An arginine stood out at this site on Mycoplasmatota ribosome-binding factor A, a positive charge beside a row of isoleucines on one helix. Neighbouring helices and a strand completed the surface.

The target sequence: MTNDINHARKTSLLLKLIGDSFYELQDFNVTNVAINDVTLTLDGSYAKVYVTFFKDKARYLEKLQKMSPFIRSVVARNWNYKKLPELEFIIDTVEPEASRIEKILKDIKD

The starting design, an 80-residue helical minibinder: SKLVEELEKELKNPKFDNGKFKKAVAKIVNKIEDPKALAEAIELLIKYKEKAKKSGNEERAWAIRNGMMMIAFLLEEKLQ

Folding the sequences together gives this model.
């Protein structure tokens, strides 16, 4: 298996586990938050989690930032790799979903 | 596929249930390996997201967008 495939699988698992952790937060409506992207450093030490919110973005971002150590501990329960990344939550104000989706669908047709 | 049919059943429900919708998306994400089936699910979600936006149902459109992005992320992984 190539390192690119393993890195993509690691990043995908991280995104899934972070999303799952939101259900364990008190006073947190999971339907209000979306993860637009996760980027993981090549050495696996650090991840940027790009999030957006339907409403109440300042309050929800503050909650995620305060709860980052707890979220990390929840992610750790099912993290199968040696290094657990530090997590930084960043508001993503750009909505790239249309062009990203069009590219993916075009690539399948080719 | 049967899982994509289950997804569409929830999308057609006049009493859209976000919990049931998210479960249908999760089954697709966890069980479908075929990139073409994932793309079919994405195309279906695009259609229903636009319908929700046109009818002014912003919360439903948001929920559908979130499910679509989860499937899109998986599809990107499989195309690597």
């Amino acid at each position: 298996m190539t390192n690119d495939i393993n890195h993509a699988r690691k990043t995908s698992l991280l995104l899934k586990l972070i999303g799952d952790s939101f259900y364990e937060l008190q006073d947190f409506n999971v339907t209000n938050v979306a993860i637009n992207d996760v980027t993981l450093t090549l050495d696996g030490s650090y991840a940027k989690v790009y999030v957006t919110f339907f409403k109440d973005k300042a309050r929800y971002l503050e909650k995620l930032q305060k709860m980052s150590p707890f979220i990390r501990s929840v992610v750790a329960r099912n993290w199968n790799y040696k290094k657990l990344p530090e997590l930084e939550f960043i508001i993503d104000t750009v909505e790239p979903e249309a062009s990203r989706i069009e590219k993916i669908l075009k690539d399948i047709k080719d | 596929s049967k899982l994509v049919e289950e997804l569409e059943k929830e999308l057609k429900n006049p009493k859209f249930d976000n919990g049931k919708f998210k479960k249908a998306v999760a089954k697709i994400v966890n069980k479908i390996e075929d990139p073409k089936a994932l793309a079919e699910a994405i195309e279906l979600l695009i259609k229903y997201k636009e319908k929700a936006k046109k009818s002014g149902n912003e919360e439903r459109a948001w929920a559908i967008r979130n499910g679509m992005m989860m499937i899109a992320f998986l599809l990107e992984e499989k195309l690597q």

Every structure and binding outcome here came from computation, with nothing measured. Each candidate was made by editing the current lead, the best binder so far.

## Candidate 1

With Glu43→Ala, Met69→Glu and Glu77→Trp, the binder was predicted to bind worse than the start. It could not be placed reliably, so our clues came from the old contacts. Met69, on the binder's fourth helix, had rested against target Glu97 and Ile101, plausibly poor company for a negative charge.

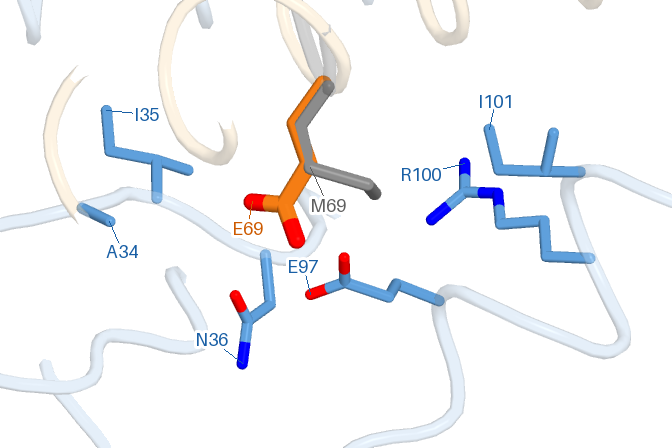
Met69→Glu overlaid on the earlier pose, with the old side chain gray, the new orange, and target residues including Glu97 and Ile101 blue. Each close-up shows one of several predicted models, with close polar atoms joined by dashes; the description keeps to bonds found in a majority of the models.

## Candidate 2

Asn30→Gln, Arg65→Tyr and Glu76→Asp also gave worse predicted binding, with no dependable pose. Binder Arg65 and Glu76 had formed salt bridges to target Glu97 and Arg100, respectively. Removing one charge and shortening the other's reach may have disrupted both.

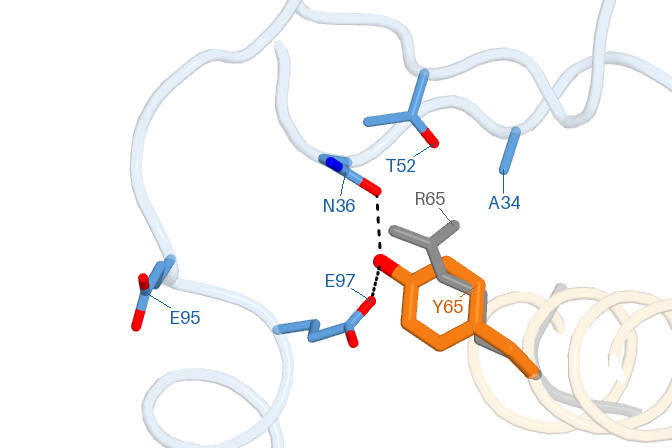
Arg65→Tyr near target Asn36 and Glu97.

## Candidate 3

Trp62→Val alone was predicted to bind far better, and became the current lead. The fourth-helix tryptophan had lain across target Asn32, Ala34 and Thr52 through Phe54, whereas valine touched Thr31. The binder shifted, its Lys22 pairing with target Asp20 and its Val29 reaching target Arg9. Shedding bulk apparently allowed a better overall fit.

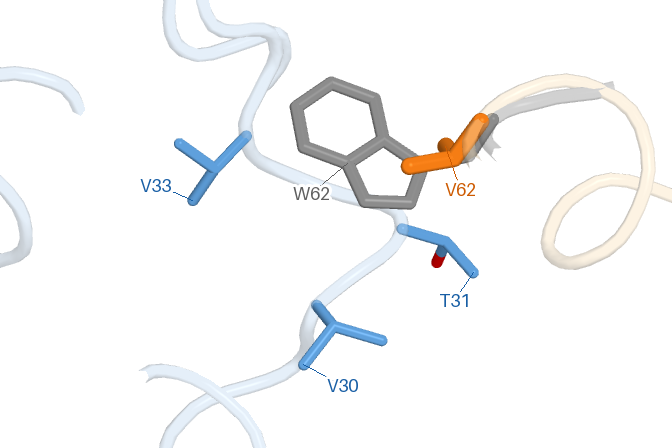
Trp62→Val near target Val30, Thr31 and Val33, with the old binder overlaid on the new pose.

## Candidate 4

Adding Lys22→Leu, Ala72→Arg and Glu77→Phe made a design predicted to bind better, and all three were kept. Binder Arg72 gained a salt bridge to target Asp37, despite nearby Arg100. Phenylalanine replaced a negative charge beside target Asp4 and also touched Asn3 and Ile5. These gains may have outweighed losing the bridge to target Asp20.

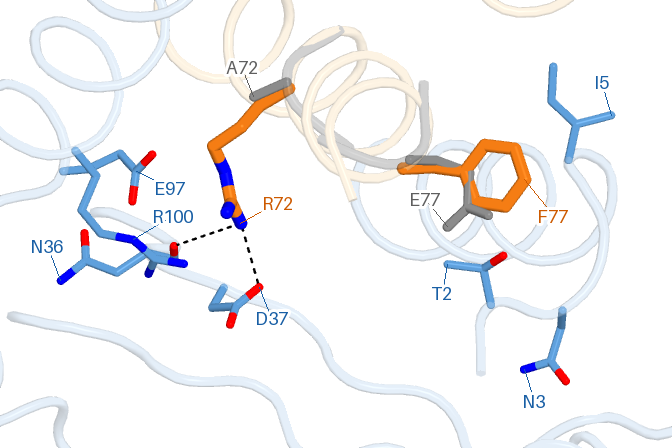
Glu77→Phe and Ala72→Arg with target Ile5, Asp37 and Arg100.

## Candidate 5

The combination Met69→Lys, Met70→Ile, Arg72→Ala and Phe77→Glu was predicted to bind far worse. No convincing pose emerged. It removed the partner of target Asp37 and restored the acid that had sat near Asp4, though no single edit could be blamed.

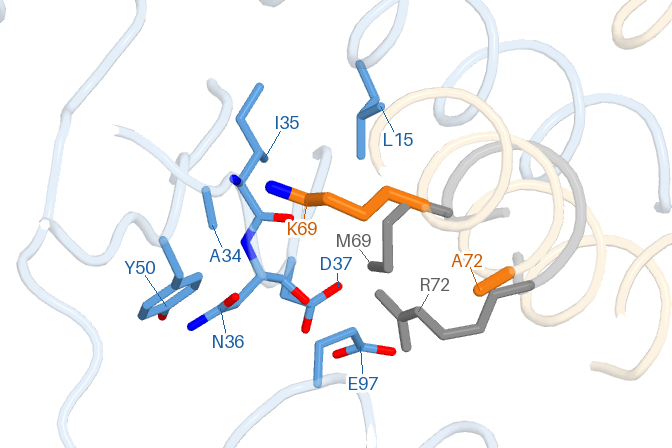
Met69→Lys and Arg72→Ala on the earlier pose, near target Leu15 and Asp37.

## Candidate 6

Lys23→Tyr, Asn30→Lys, Arg65→Tyr and Met69→Gln were together predicted to bind better, and joined the current lead. Binder Gln69 stayed against target Leu15 and added a hydrogen bond to the Asn36 backbone, a natural role for an amide beside a strand. Binder Tyr65 preserved contacts with target Ala34, Asn36 and Glu97. Tyrosine had also appeared in candidate 2, showing why a group's result cannot judge each member.

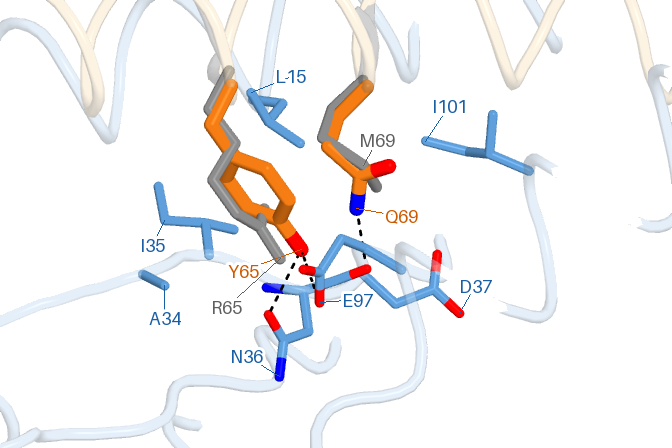
Met69→Gln and Arg65→Tyr with target Leu15, Asn36 and Glu97.

## Candidate 7

Glu76→Tyr made predicted binding far worse and left the pose uncertain. The glutamate had paired with target Arg100 while leaning on Ile104. A neutral ring cannot form that salt bridge, suggesting that the charge mattered.

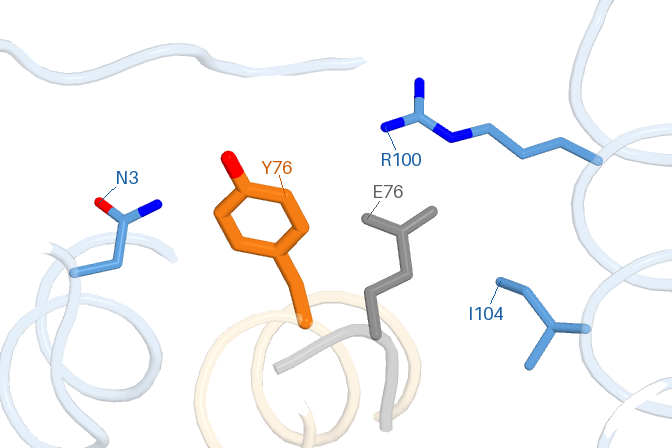
Glu76→Tyr on the earlier pose, beside target Arg100 and Ile104.

## Candidate 8

Next came Ile32→Ala, Val62→Phe and Gln80→Asn, predicted to bind far worse. Valine had only grazed the target, but phenylalanine reached the patch once occupied by tryptophan. The binder moved, losing hydrogen bonds to target Tyr23 and Arg9, although its Asn80 found new ones.

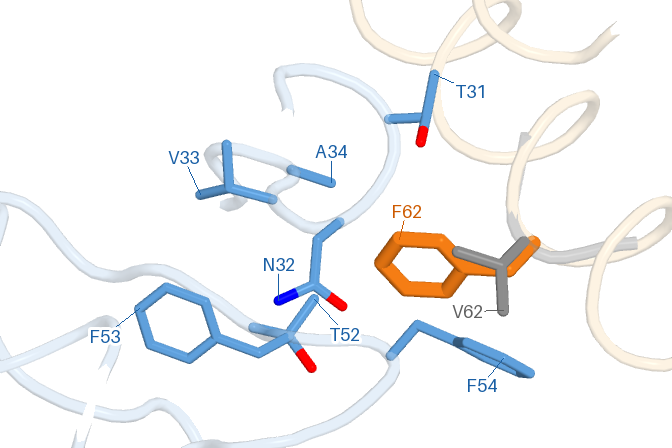
Val62→Phe near target Thr52 and Phe54, with the old binder overlaid on the new pose.

## Candidate 9

On its own, Val62→Phe was likewise predicted to bind far worse. The ring again met target Thr52 through Phe54, and the same hydrogen bonds disappeared. This edit was therefore sufficient, apparently buying local contact at the expense of the wider interface.

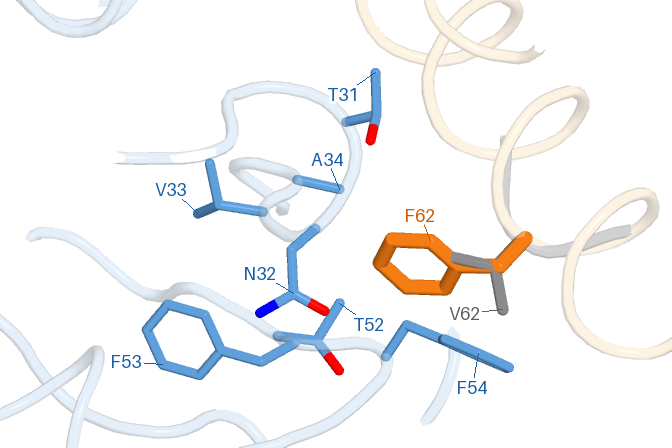
Val62→Phe near target Ala34 and Phe53, with the old binder overlaid on the new pose.

## Candidate 10

With Gly19→Glu, Val62→Phe and Met70→Leu, predicted binding was about the same, so the current lead stayed. In a shifted pose, binder Glu19 touched target Thr31, and position 70 traded target Ser12 and Lys16 for Gly19 and Tyr23. These contacts may have offset the phenylalanine's cost.

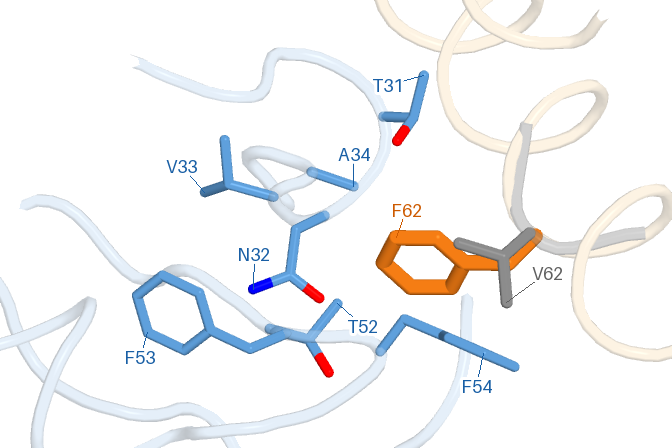
Val62→Phe near target Thr31 and Phe54, with the old binder overlaid on the new pose.

## Candidate 11

A binder carrying Lys30→Arg, Leu75→Phe and Leu79→Gln was predicted to bind far worse, and had no trustworthy placement. The two leucines had covered target Ile104 and Ile108. Extra bulk and polarity may have spoiled that hydrophobic fit.

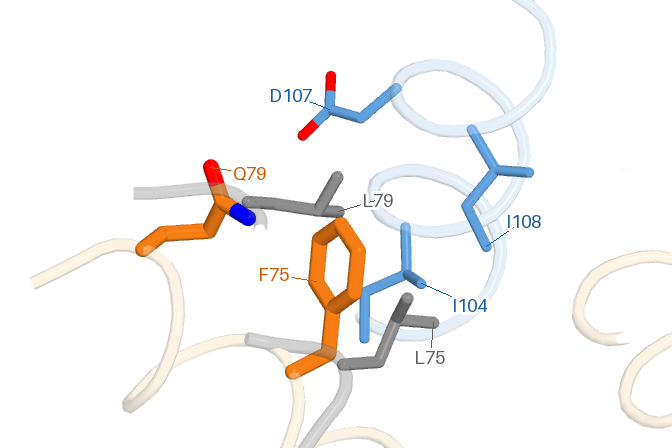
Leu75→Phe and Leu79→Gln beside target Ile104 and Ile108.

## Candidate 12

Ala39→Val, Met70→Trp, Phe73→Ser and Leu79→Ala led to far worse predicted binding and an unresolved pose. Binder Phe73 had nestled among target Thr11, Ser12, Leu15 and Val38. Serine probably could not fill that space, while tryptophan may have crowded the target helix.

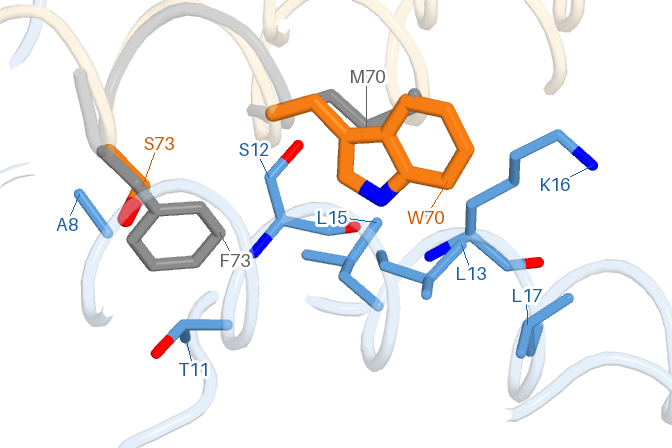
Phe73→Ser and Met70→Trp on the earlier pose, near target Ser12, Leu15 and Lys16.

## Candidate 13

For Glu33→Tyr, Gln69→Tyr, Phe73→Met and Leu79→Met, the prediction was far worse binding. Without a reliable structure the cause remained open, but the edits removed the binder's salt bridge to target Arg9 and the amide that had bonded to target Asn36.

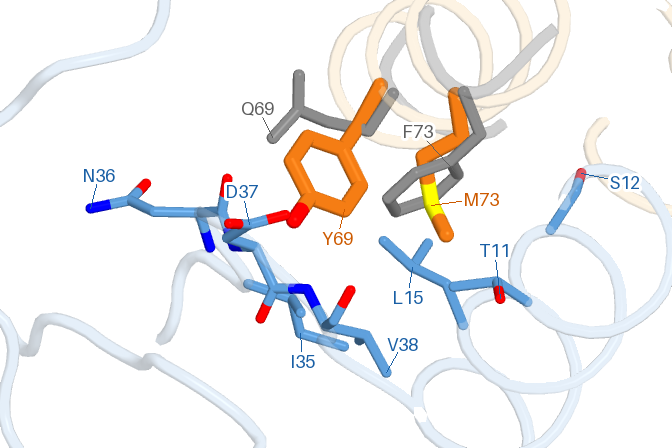
Gln69→Tyr and Phe73→Met on the earlier pose, near target Leu15, Asn36 and Val38.

## Candidate 14

Gly19→Glu by itself was predicted to bind far worse, with no settled pose. This second-helix glycine had made no consistent contact with the target, so the contacts did not explain the result.

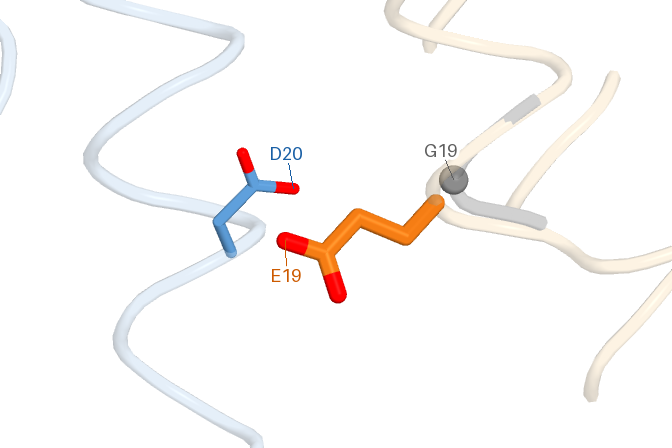
Gly19→Glu on the earlier pose, near target Asp20.

## Candidate 15

After Glu33→Ile, Tyr65→His, Met70→Ser and Phe77→Asn, the design was predicted to bind far worse and could not be positioned with confidence. All four original residues had touched the target, so lost packing and the missing bridge to target Arg9 were both plausible causes.

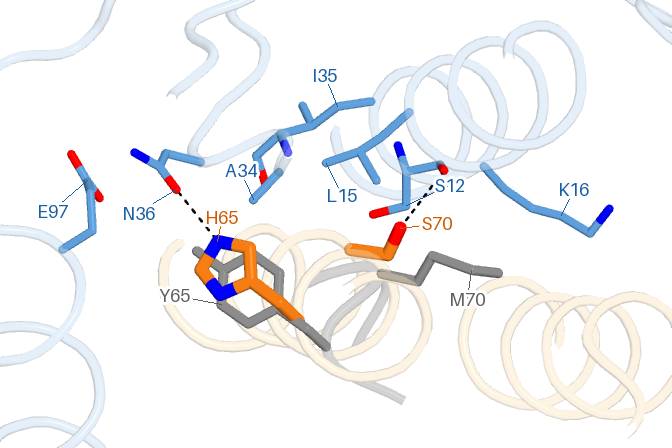
Tyr65→His and Met70→Ser with target Ser12, Lys16 and Asn36.

## Candidate 16

The single edit Asn18→Ala was predicted to bind far worse. On the binder's second helix, asparagine had hydrogen-bonded to target Tyr23, which alanine merely brushed. Some packing against target Val30, Thr31 and Glu97 also vanished, suggesting that the bond helped seat the binder.

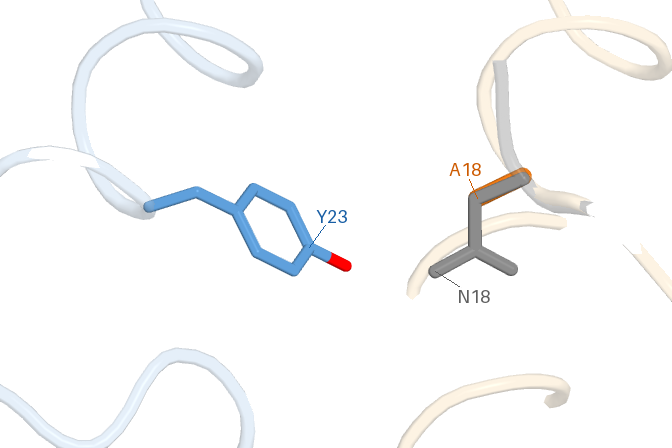
Asn18→Ala beside target Tyr23.

## What the predictions favored

Candidate 6 was the best overall, predicted to bind far better than the start through a confidently modelled interface. It carried Lys22→Leu, Lys23→Tyr, Asn30→Lys, Trp62→Val, Arg65→Tyr, Met69→Gln, Ala72→Arg and Glu77→Phe.

Its sequence: SKLVEELEKELKNPKFDNGKFLYAVAKIVKKIEDPKALAEAIELLIKYKEKAKKSGNEERAVAIYNGMQMIRFLLEFKLQ

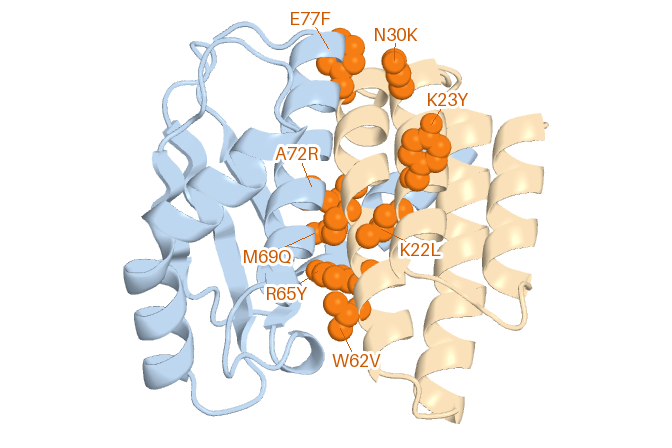
The final complex, with the target pale blue, the binder pale orange and side chains differing from the start as orange spheres.

The binder's fourth helix carried most of the interface. Single edits gave the clearest preferences: a small side chain at 62, an acid at 76 facing target Arg100 and, on the second helix, a hydrogen-bonding amide at 18 facing target Tyr23.

Grouped edits gave more tentative guidance. The predictions favored binder leucines at 75 and 79 against the target's isoleucines, and phenylalanines at 73 and 77 against target Leu15 and Ile5. They also favored binder Tyr65, Gln69 and Arg72 as polar partners for the target strand, and binder Glu33 opposite target Arg9.

They argued against a large ring at binder position 62 or glutamate at 19 as lone edits, and against combinations that traded hydrophobic contacts for small polar side chains.